Student: The target is the SH2 domain of the Caenorhabditis elegans tyrosine-protein kinase abl-1: WYHGKISRSDSEAILGSGITGSFLVRESETSIGQYTISVRHDGRVFHYRINVDNTEKMFITQEVKFRTLGELVHHHSVHADGLICLLMYPA

The starting binder is an antibody Fv: VH: QVQLQQSGPRLVRPSQTLSLTCAISGDSISSFFVIWNWIRQSPSRGLEWLGYTFIFFGVRNDYAVSVKSRITVNPDTSRNQFTLQLNSVTPEDTALYYCARVKNAHYFDYWGQGTLVTVSS VL: QSALTQPASVSGSPGQSITISCTGTSSDVRIILLLSWYQQHPDKAPKVLLYYATRRPSGVSSRFSGSKSGNTASLTISGLQAEDQADYHCSSTLIFNRRVFGGGTKLTVL

Predicted complex (target, then binder):
Amino acid sequence: WYHGKISRSDSEAILGSGITGSFLVRESETSIGQYTISVRHDGRVFHYRINVDNTEKMFITQEVKFRTLGELVHHHSVHADGLICLLMYPA
Amino acid sequence: QVQLQQSGPRLVRPSQTLSLTCAISGDSISSFFVIWNWIRQSPSRGLEWLGYTFIFFGVRNDYAVSVKSRITVNPDTSRNQFTLQLNSVTPEDTALYYCARVKNAHYFDYWGQGTLVTVSS
Amino acid sequence: QSALTQPASVSGSPGQSITISCTGTSSDVRIILLLSWYQQHPDKAPKVLLYYATRRPSGVSSRFSGSKSGNTASLTISGLQAEDQADYHCSSTLIFNRRVFGGGTKLTVL
Repeated sequence: WYHGKISRSDSEAILGSGITGSFLVRESETSIGQYTISVRHDGRVFHYRINVDNTEKMFITQEVKFRTLGELVHHHSVHADGLICLLMYPA
Repeated sequence: QVQLQQSGPRLVRPSQTLSLTCAISGDSISSFFVIWNWIRQSPSRGLEWLGYTFIFFGVRNDYAVSVKSRITVNPDTSRNQFTLQLNSVTPEDTALYYCARVKNAHYFDYWGQGTLVTVSS
Repeated sequence: QSALTQPASVSGSPGQSITISCTGTSSDVRIILLLSWYQQHPDKAPKVLLYYATRRPSGVSSRFSGSKSGNTASLTISGLQAEDQADYHCSSTLIFNRRVFGGGTKLTVL
């Protein structure tokens, strides 16, 4: 489910034949060190920047922060918390 | 360093169940970032992906359509290994069987040593 | 449903460049995007040469390069050497992380 540096358009191609809840994590090509979740919902792909605070915690929303990308993905597989849907099917 | 060590019988009779094991060292069967696969190779069919297992909120499996009715792939977290069971084998299941890891959905980066399984009476 | 088609064999002389094609037959657009190439010598497991059609893992010679156009990916081996004689496989990822392999290509170095 982690694809490294791929473009937004490539992520949409990878998810284009998926189902709702199909997702991947990618690194931004233009913003070094920034990660994005791309997730398919109802035939469309949505993109969410993974924010990092000054203590190196990762989050989608300020209310819930994680030490690692794996913990963030784990949480959002059971709680949408700012995402359009759950992260259900690793692409 | 990741190593995949295969074990299991090399001769199986028709209609029996083929069972193989892939033991993992240098990584965990429960790793969030990896998918564990079985692949076989024969002169007539080349490389053929059979199925996978991985842990993502429970066990996740999928299998090739050609074997889906006969195959089971199971993780064993206590022994850090995964197994292949292929039921009701025929001579067409004679092949060299590999286990292999995919990390980050890119490519097969580590392969087991291979197990040649012959199905004959 | 084999979704990937390769030529059965190719040959070349030492020092030449050769190209092996892998063509997708599926309507799934990711079949070329997620394509990987493997080299397999006799009695050995396959070894990855390229992933994402064109990217080379650390430790793989720059003599191996990849390209893609439309529904076809290509592996090019430049400066052909005797040790390049092997089987070459393409593979890709379909929906739900299902994997598929091409039929394989035997490279003969003349």

Which surface are we discussing?

Tutor: The site includes loop residues W1, Y2, H3, K5, I6, S17 to I19 and M88 to A91, strand residues S22 and F23, and helical residues such as D10, I14, V73, H74 and S77. Unprefixed residues belong to the target, while H: and L: mark the antibody's heavy and light chains, each numbered sequentially. All structures and binding outcomes here are computed, not measured. Each variant is built on the best design so far, the incumbent, and compared with it.

Student: The starting design has no reliable placement on the target, so its contacts are unknown. What would you expect H:F56L with L:L33I to do to binding?

Tutor: Probably nothing, as the two designs are predicted to be about level. The placement stays uncertain. Both edits preserve hydrophobic character, which may be why little changes, and neither is kept.

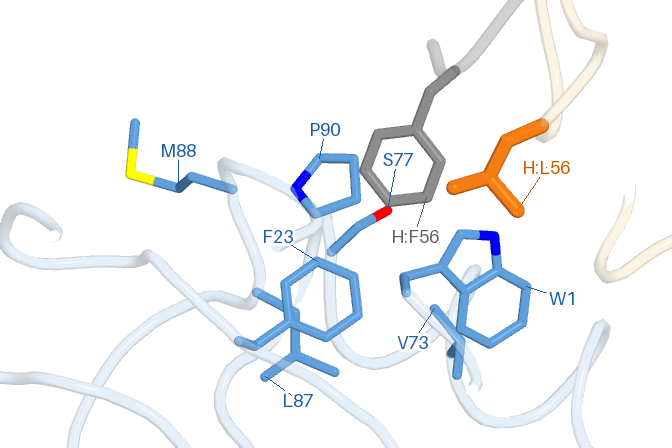
H:F56L is shown with target W1, F23, V73 and P90, with the old side chain gray, the new one orange and the target residues blue. Only one of the repeated predictions is pictured each time, with dashes for its possible hydrogen bonds; the text goes by what most predictions agree on, which may be fewer bonds.

Student: Would you expect H:F54I with L:L34Y to help the binder engage?

Tutor: No, they are expected to hinder engagement. One removes an aromatic ring from heavy CDR2 and the other adds one to light CDR1, but without a dependable pose the cause is unclear.

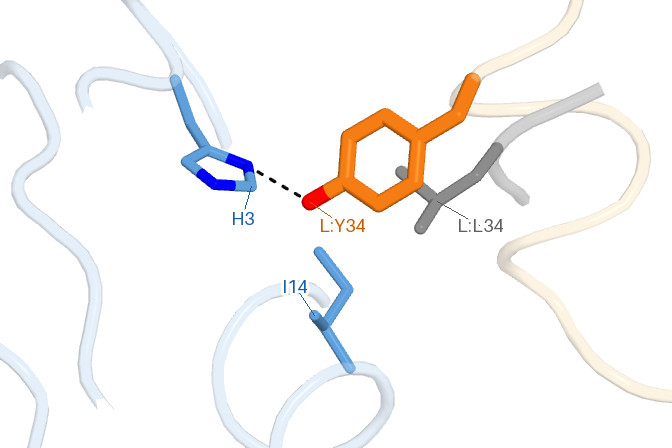
L:L34Y is shown with target H3 and I14.

Student: Would L:R30G with L:I95V disrupt binding?

Tutor: Yes, predicted binding is worse, and the pose remains unresolved. Light CDR1 loses a positive charge and gains flexibility, while light CDR3 gets a shorter hydrophobic side chain. Either could be responsible.

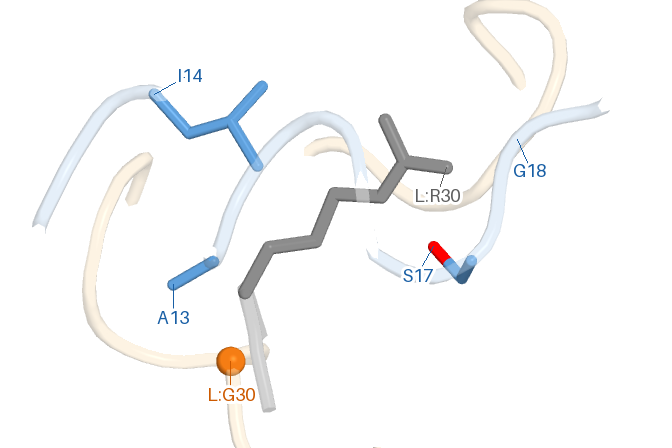
L:R30G is shown with target A13, I14, S17 and G18.

Student: Is the variant with H:A105G and L:N97G worse than the incumbent?

Tutor: Yes, it is predicted to be worse, again with no trustworthy contacts. A new glycine in each CDR3 might loosen those loops and make a bound shape costlier to adopt.

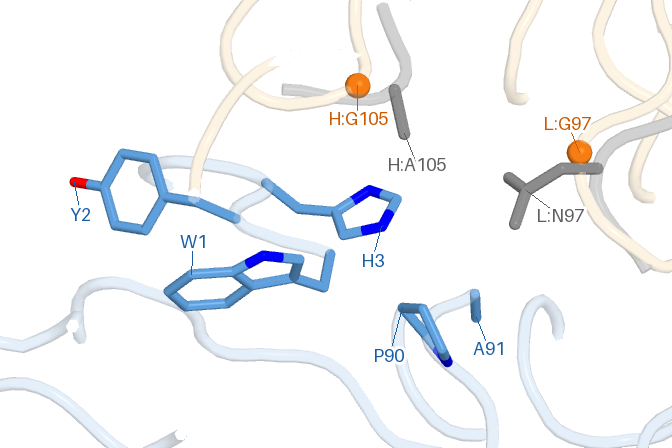
H:A105G and L:N97G are shown with target W1, Y2, H3, P90 and A91.

Student: How do L:L34D and L:I95P alter the interaction?

Tutor: The modelled interaction is diminished, with the placement still unknown. Aspartate puts a charge where light CDR1 was hydrophobic, and proline constrains the backbone of light CDR3, so both are plausible costs.

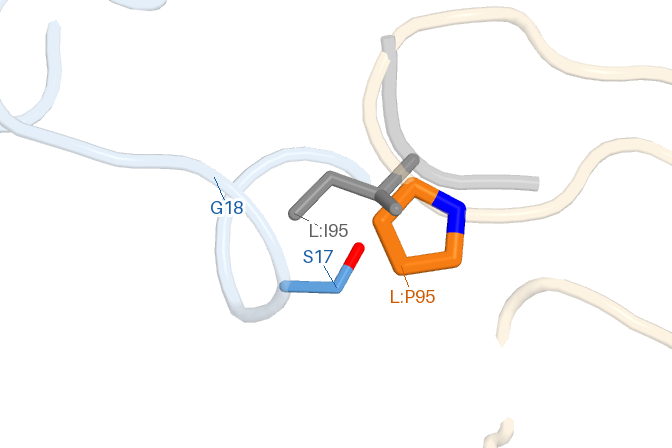
L:I95P is shown with target S17 and G18.

Student: Suppose someone swaps in H:H106Y and L:N97Y. Is that an upgrade?

Tutor: No, the prediction is more of a wash. Tyrosine offers each CDR3 a broad ring and a hydroxyl, yet no clear binding mode emerges. The starting design stays.

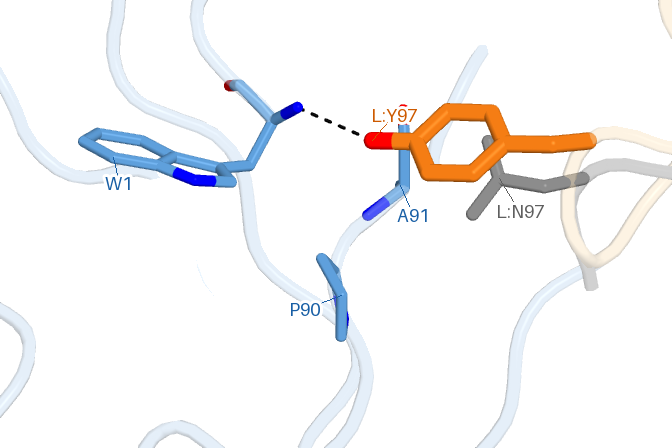
L:N97Y is shown with target W1, P90 and A91.

Student: What would you expect from pairing L:R30G with L:N97Y, if anything?

Tutor: Stronger predicted binding, and this variant becomes the incumbent. It also has a credible pose. L:Y97 hydrogen-bonds to the backbone of W1 and rests against P90 and A91, while L:G30 makes no lasting contact with the target. An aromatic ring suits proline's flat, nonpolar face, and tyrosine can reach farther than asparagine to make a hydrogen bond. Glycine may help indirectly, by removing a bulky charged group or letting light CDR1 relax. Each edit has already appeared with another partner without a gain, so the benefit may depend on the combination.

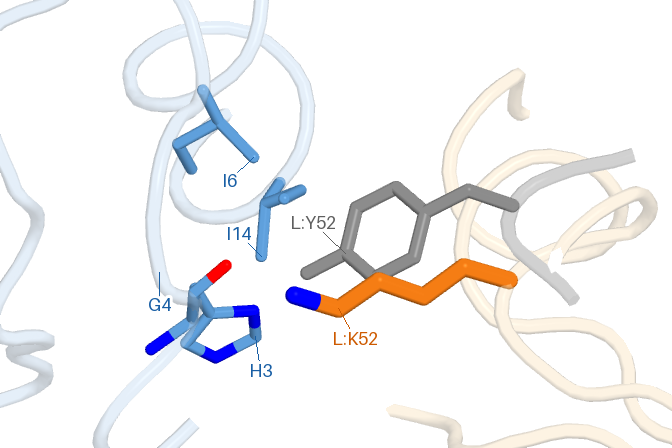
L:N97Y is shown with target W1, P90 and A91.

Student: Before we build on that, one variant of the starting design belongs just ahead of it in the order. Would H:F54P with L:Y52K help that design engage?

Tutor: No, it is expected to engage less well than the starting design. Each CDR2 loses an aromatic ring, which may remove useful packing surface, but neither design has a pose firm enough to confirm that.

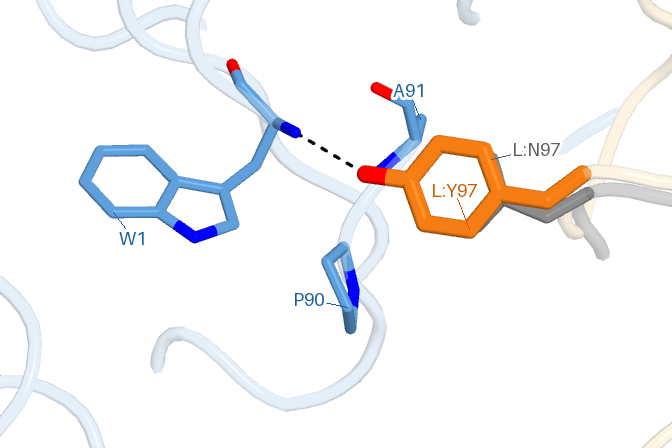
L:N97Y is shown with target W1, P90 and A91.

Student: In the incumbent, H:F54 lies against P90, and H:A105 only grazes W1, Y2 and H3. Would H:F54G with H:A105L disrupt binding?

Tutor: Yes, predicted binding is severely disrupted, and the pose is no longer reliable. Glycine removes the ring that covers P90, and leucine may be too large for the space beside the target's first residues. The two effects cannot be separated.

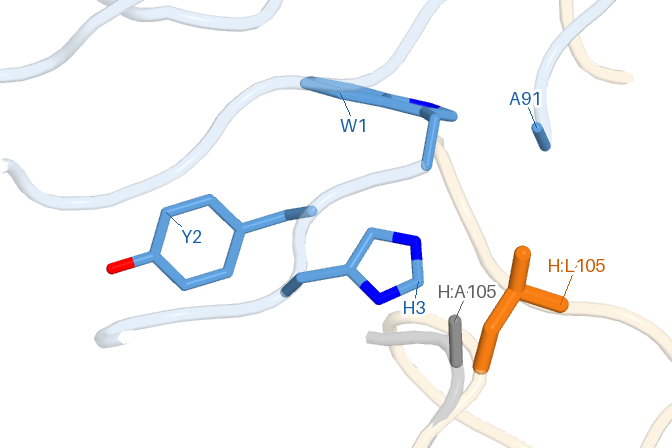
H:A105L is shown with target W1, Y2, H3 and A91, with the variant laid onto the earlier design's pose.

Student: H:F57, in heavy CDR2, contacts H74 and S77, and L:L34 meets I14. Is the variant with H:F57S and L:L34S worse than the incumbent?

Tutor: Yes, far worse in the prediction, with no settled placement. Small polar serines probably cannot replace the packing that these hydrophobic side chains supply against the two helices.

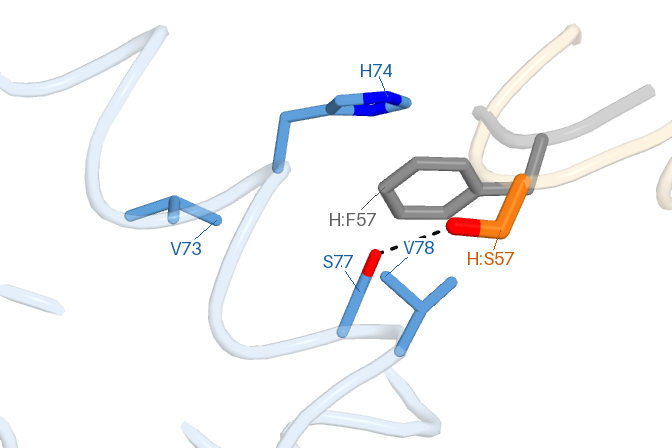
H:F57S is shown with target V73, H74, S77 and V78.

Student: L:L33 sits against D10 and I14, and L:I95 against S17 and G18. How do L:L33I and L:I95L alter the interaction?

Tutor: The computed interaction is greatly diminished, and the pose becomes uncertain. These edits only move a branch in each side chain, so shape seems to matter as well as hydrophobicity. The earlier neutral pair containing L:L33I does not clear that edit, since there was no defined interface to lose then.

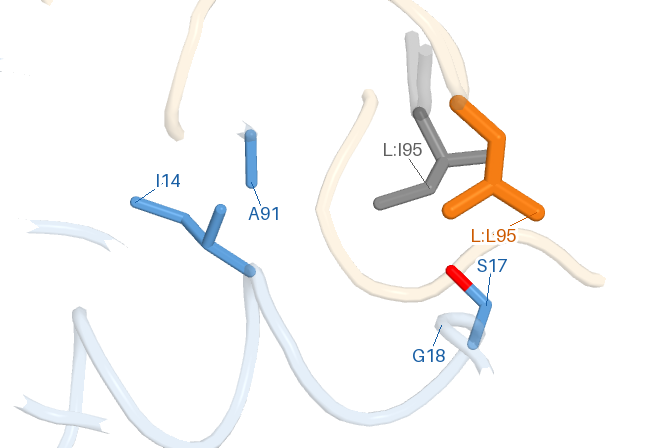
L:I95L is shown with target I14, S17, G18 and A91.

Student: H:N104, in heavy CDR3, leans on Y2, and H:F54 on P90. Would swapping in H:F54M and H:N104V be an upgrade?

Tutor: No, it is a large predicted downgrade, with no dependable contacts to inspect. Flexible methionine may cover proline less well than a flat ring does, and branched valine may fit poorly beside Y2.

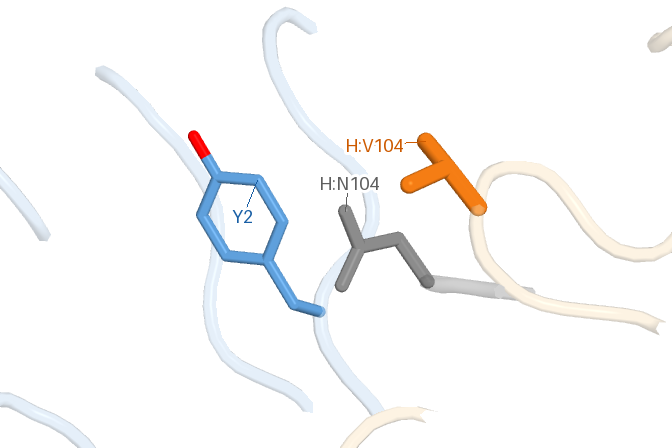
H:N104V is shown with target Y2.

Student: L:Y52 hydrogen-bonds to both the backbone and side chain of H3 and touches I6. What would you expect from L:Y52A together with H:F54L, at the P90 contact?

Tutor: Much weaker predicted binding, and again the placement is lost. Alanine cannot reproduce tyrosine's hydrogen bonds or reach, which is a likely cost. Every variant replacing H:F54 has also fared worse, though always alongside another edit.

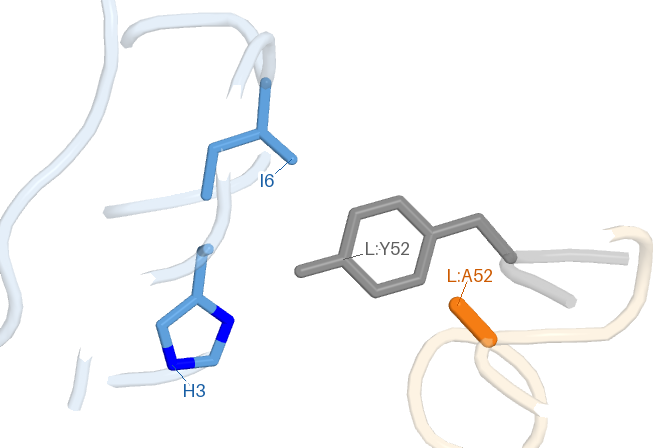
L:Y52A is shown with target H3 and I6.

Student: In heavy CDR1, H:S31 has no consistent contact, while H:F32 touches W1 and G70 and hydrogen-bonds to W1 through its own backbone. Would you expect H:S31N with H:F32L to help?

Tutor: Yes, they are predicted to help greatly, and both join the incumbent. H:L32 keeps the backbone hydrogen bond and the packing with W1 but gives up G70, and H:N31 still has no steady partner. Elsewhere, H:A105 now settles against H3. The smaller leucine may let the heavy chain seat better around the target's first residues. Still, these modest contact changes do not fully explain so large a gain, and neither edit can take the credit alone.

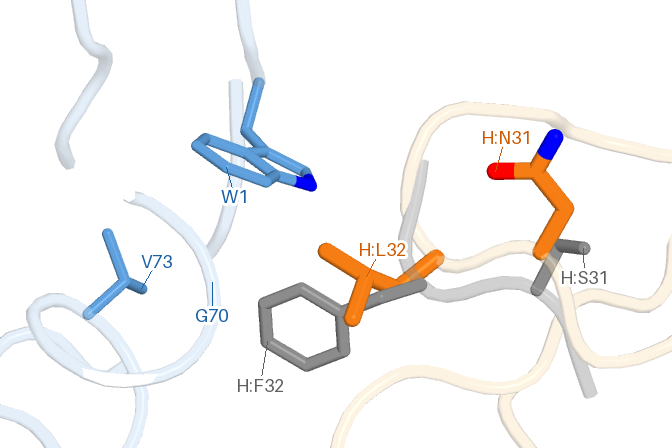
H:F32L and H:S31N are shown with target W1, G70 and V73.

Student: H:F57 now covers V73, H74 and S77, and L:F96, in light CDR3, lies against I19 and Y89. Would H:F57Q with L:F96L disrupt binding?

Tutor: Yes, modelled binding suffers badly, and the pose shifts. H:Q57 hydrogen-bonds to H74 and S77 but leaves V73. L:L96 retains I19 and Y89 and adds a backbone-to-backbone hydrogen bond with S17. The light chain gains other contacts, including a salt bridge from L:R55 to D10. However, H:L32 loses its hydrogen bond to W1, and H:N104 and H:A105 lose their packing with Y2 and H3. The new polar contacts apparently cannot make up for two lost rings and a looser hold on that segment.

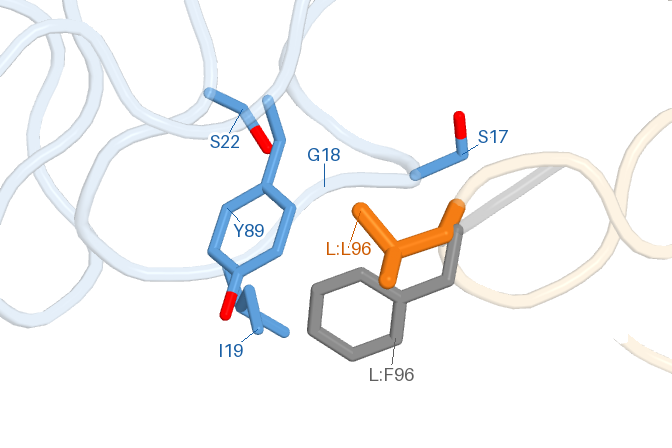
L:F96L is shown with target S17, I19 and Y89, with the old binder laid onto the new pose.

Student: H:N104 still contacts Y2 in the incumbent, and L:I95 contacts S17 and G18. Is the variant with H:N104V and L:I95Q worse?

Tutor: Yes, it is predicted to be worse. H:V104 hardly reaches Y2, and L:Q95 trades its packing for a hydrogen bond to the backbone of S17. Packing against H3 passes from H:A105 to H:H106. An added hydrogen bond again seems a poor exchange for a close fit, perhaps because a polar group must shed water to form it.

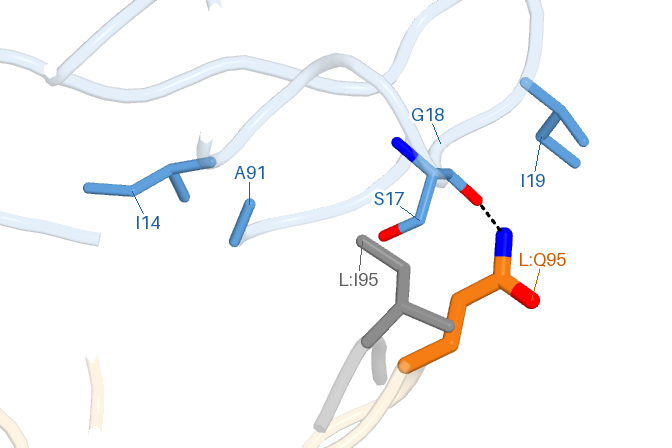
L:I95Q is shown with target I14, S17, G18 and I19.

Student: Which design is best overall?

Tutor: The one carrying L:R30G, L:N97Y, H:S31N and H:F32L. It is predicted to bind far better than the start, although its interface is modelled with only moderate confidence. Its sequence is: VH: QVQLQQSGPRLVRPSQTLSLTCAISGDSISNLFVIWNWIRQSPSRGLEWLGYTFIFFGVRNDYAVSVKSRITVNPDTSRNQFTLQLNSVTPEDTALYYCARVKNAHYFDYWGQGTLVTVSS VL: QSALTQPASVSGSPGQSITISCTGTSSDVGIILLLSWYQQHPDKAPKVLLYYATRRPSGVSSRFSGSKSGNTASLTISGLQAEDQADYHCSSTLIFYRRVFGGGTKLTVL

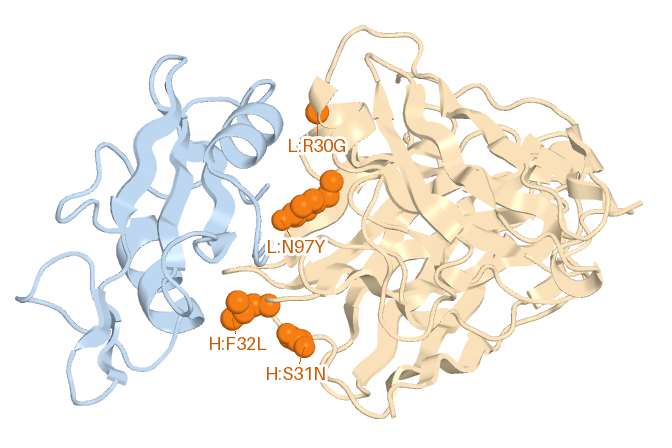
The final complex is shown with the target pale blue, the binder pale orange and the side chains that differ from the start as orange spheres.

Student: So what does this target want from a binder?

Tutor: The predictions favor a close hold on W1, Y2 and H3, surrounded by well-fitted hydrophobic packing. H:L32, H:F33 and H:F56 gather around W1, while the compact H:N104 and H:A105 meet Y2 and H3. Tyrosine suits L:Y52 and L:Y97, where it combines packing with hydrogen bonds to the target's backbone, at H3 for the first and at W1 and A91 for the second. H:H106 and L:R55 add bonds to the backbone of H3 and K5.

Around that center, they favor aromatic rings, with H:F54 on P90, H:F57 on V73, H74 and S77, and L:F96 on I19 and Y89. Aliphatic side chains complete the surface, with L:L33 and L:L34 on I14 and L:I95 on S17 and G18. Since all edits come in pairs, these individual preferences are inferences. The predictions argue against shrinking those rings, changing the branching of snug side chains, crowding H:A105, or trading hydrophobic packing for polar groups, even ones that add hydrogen bonds.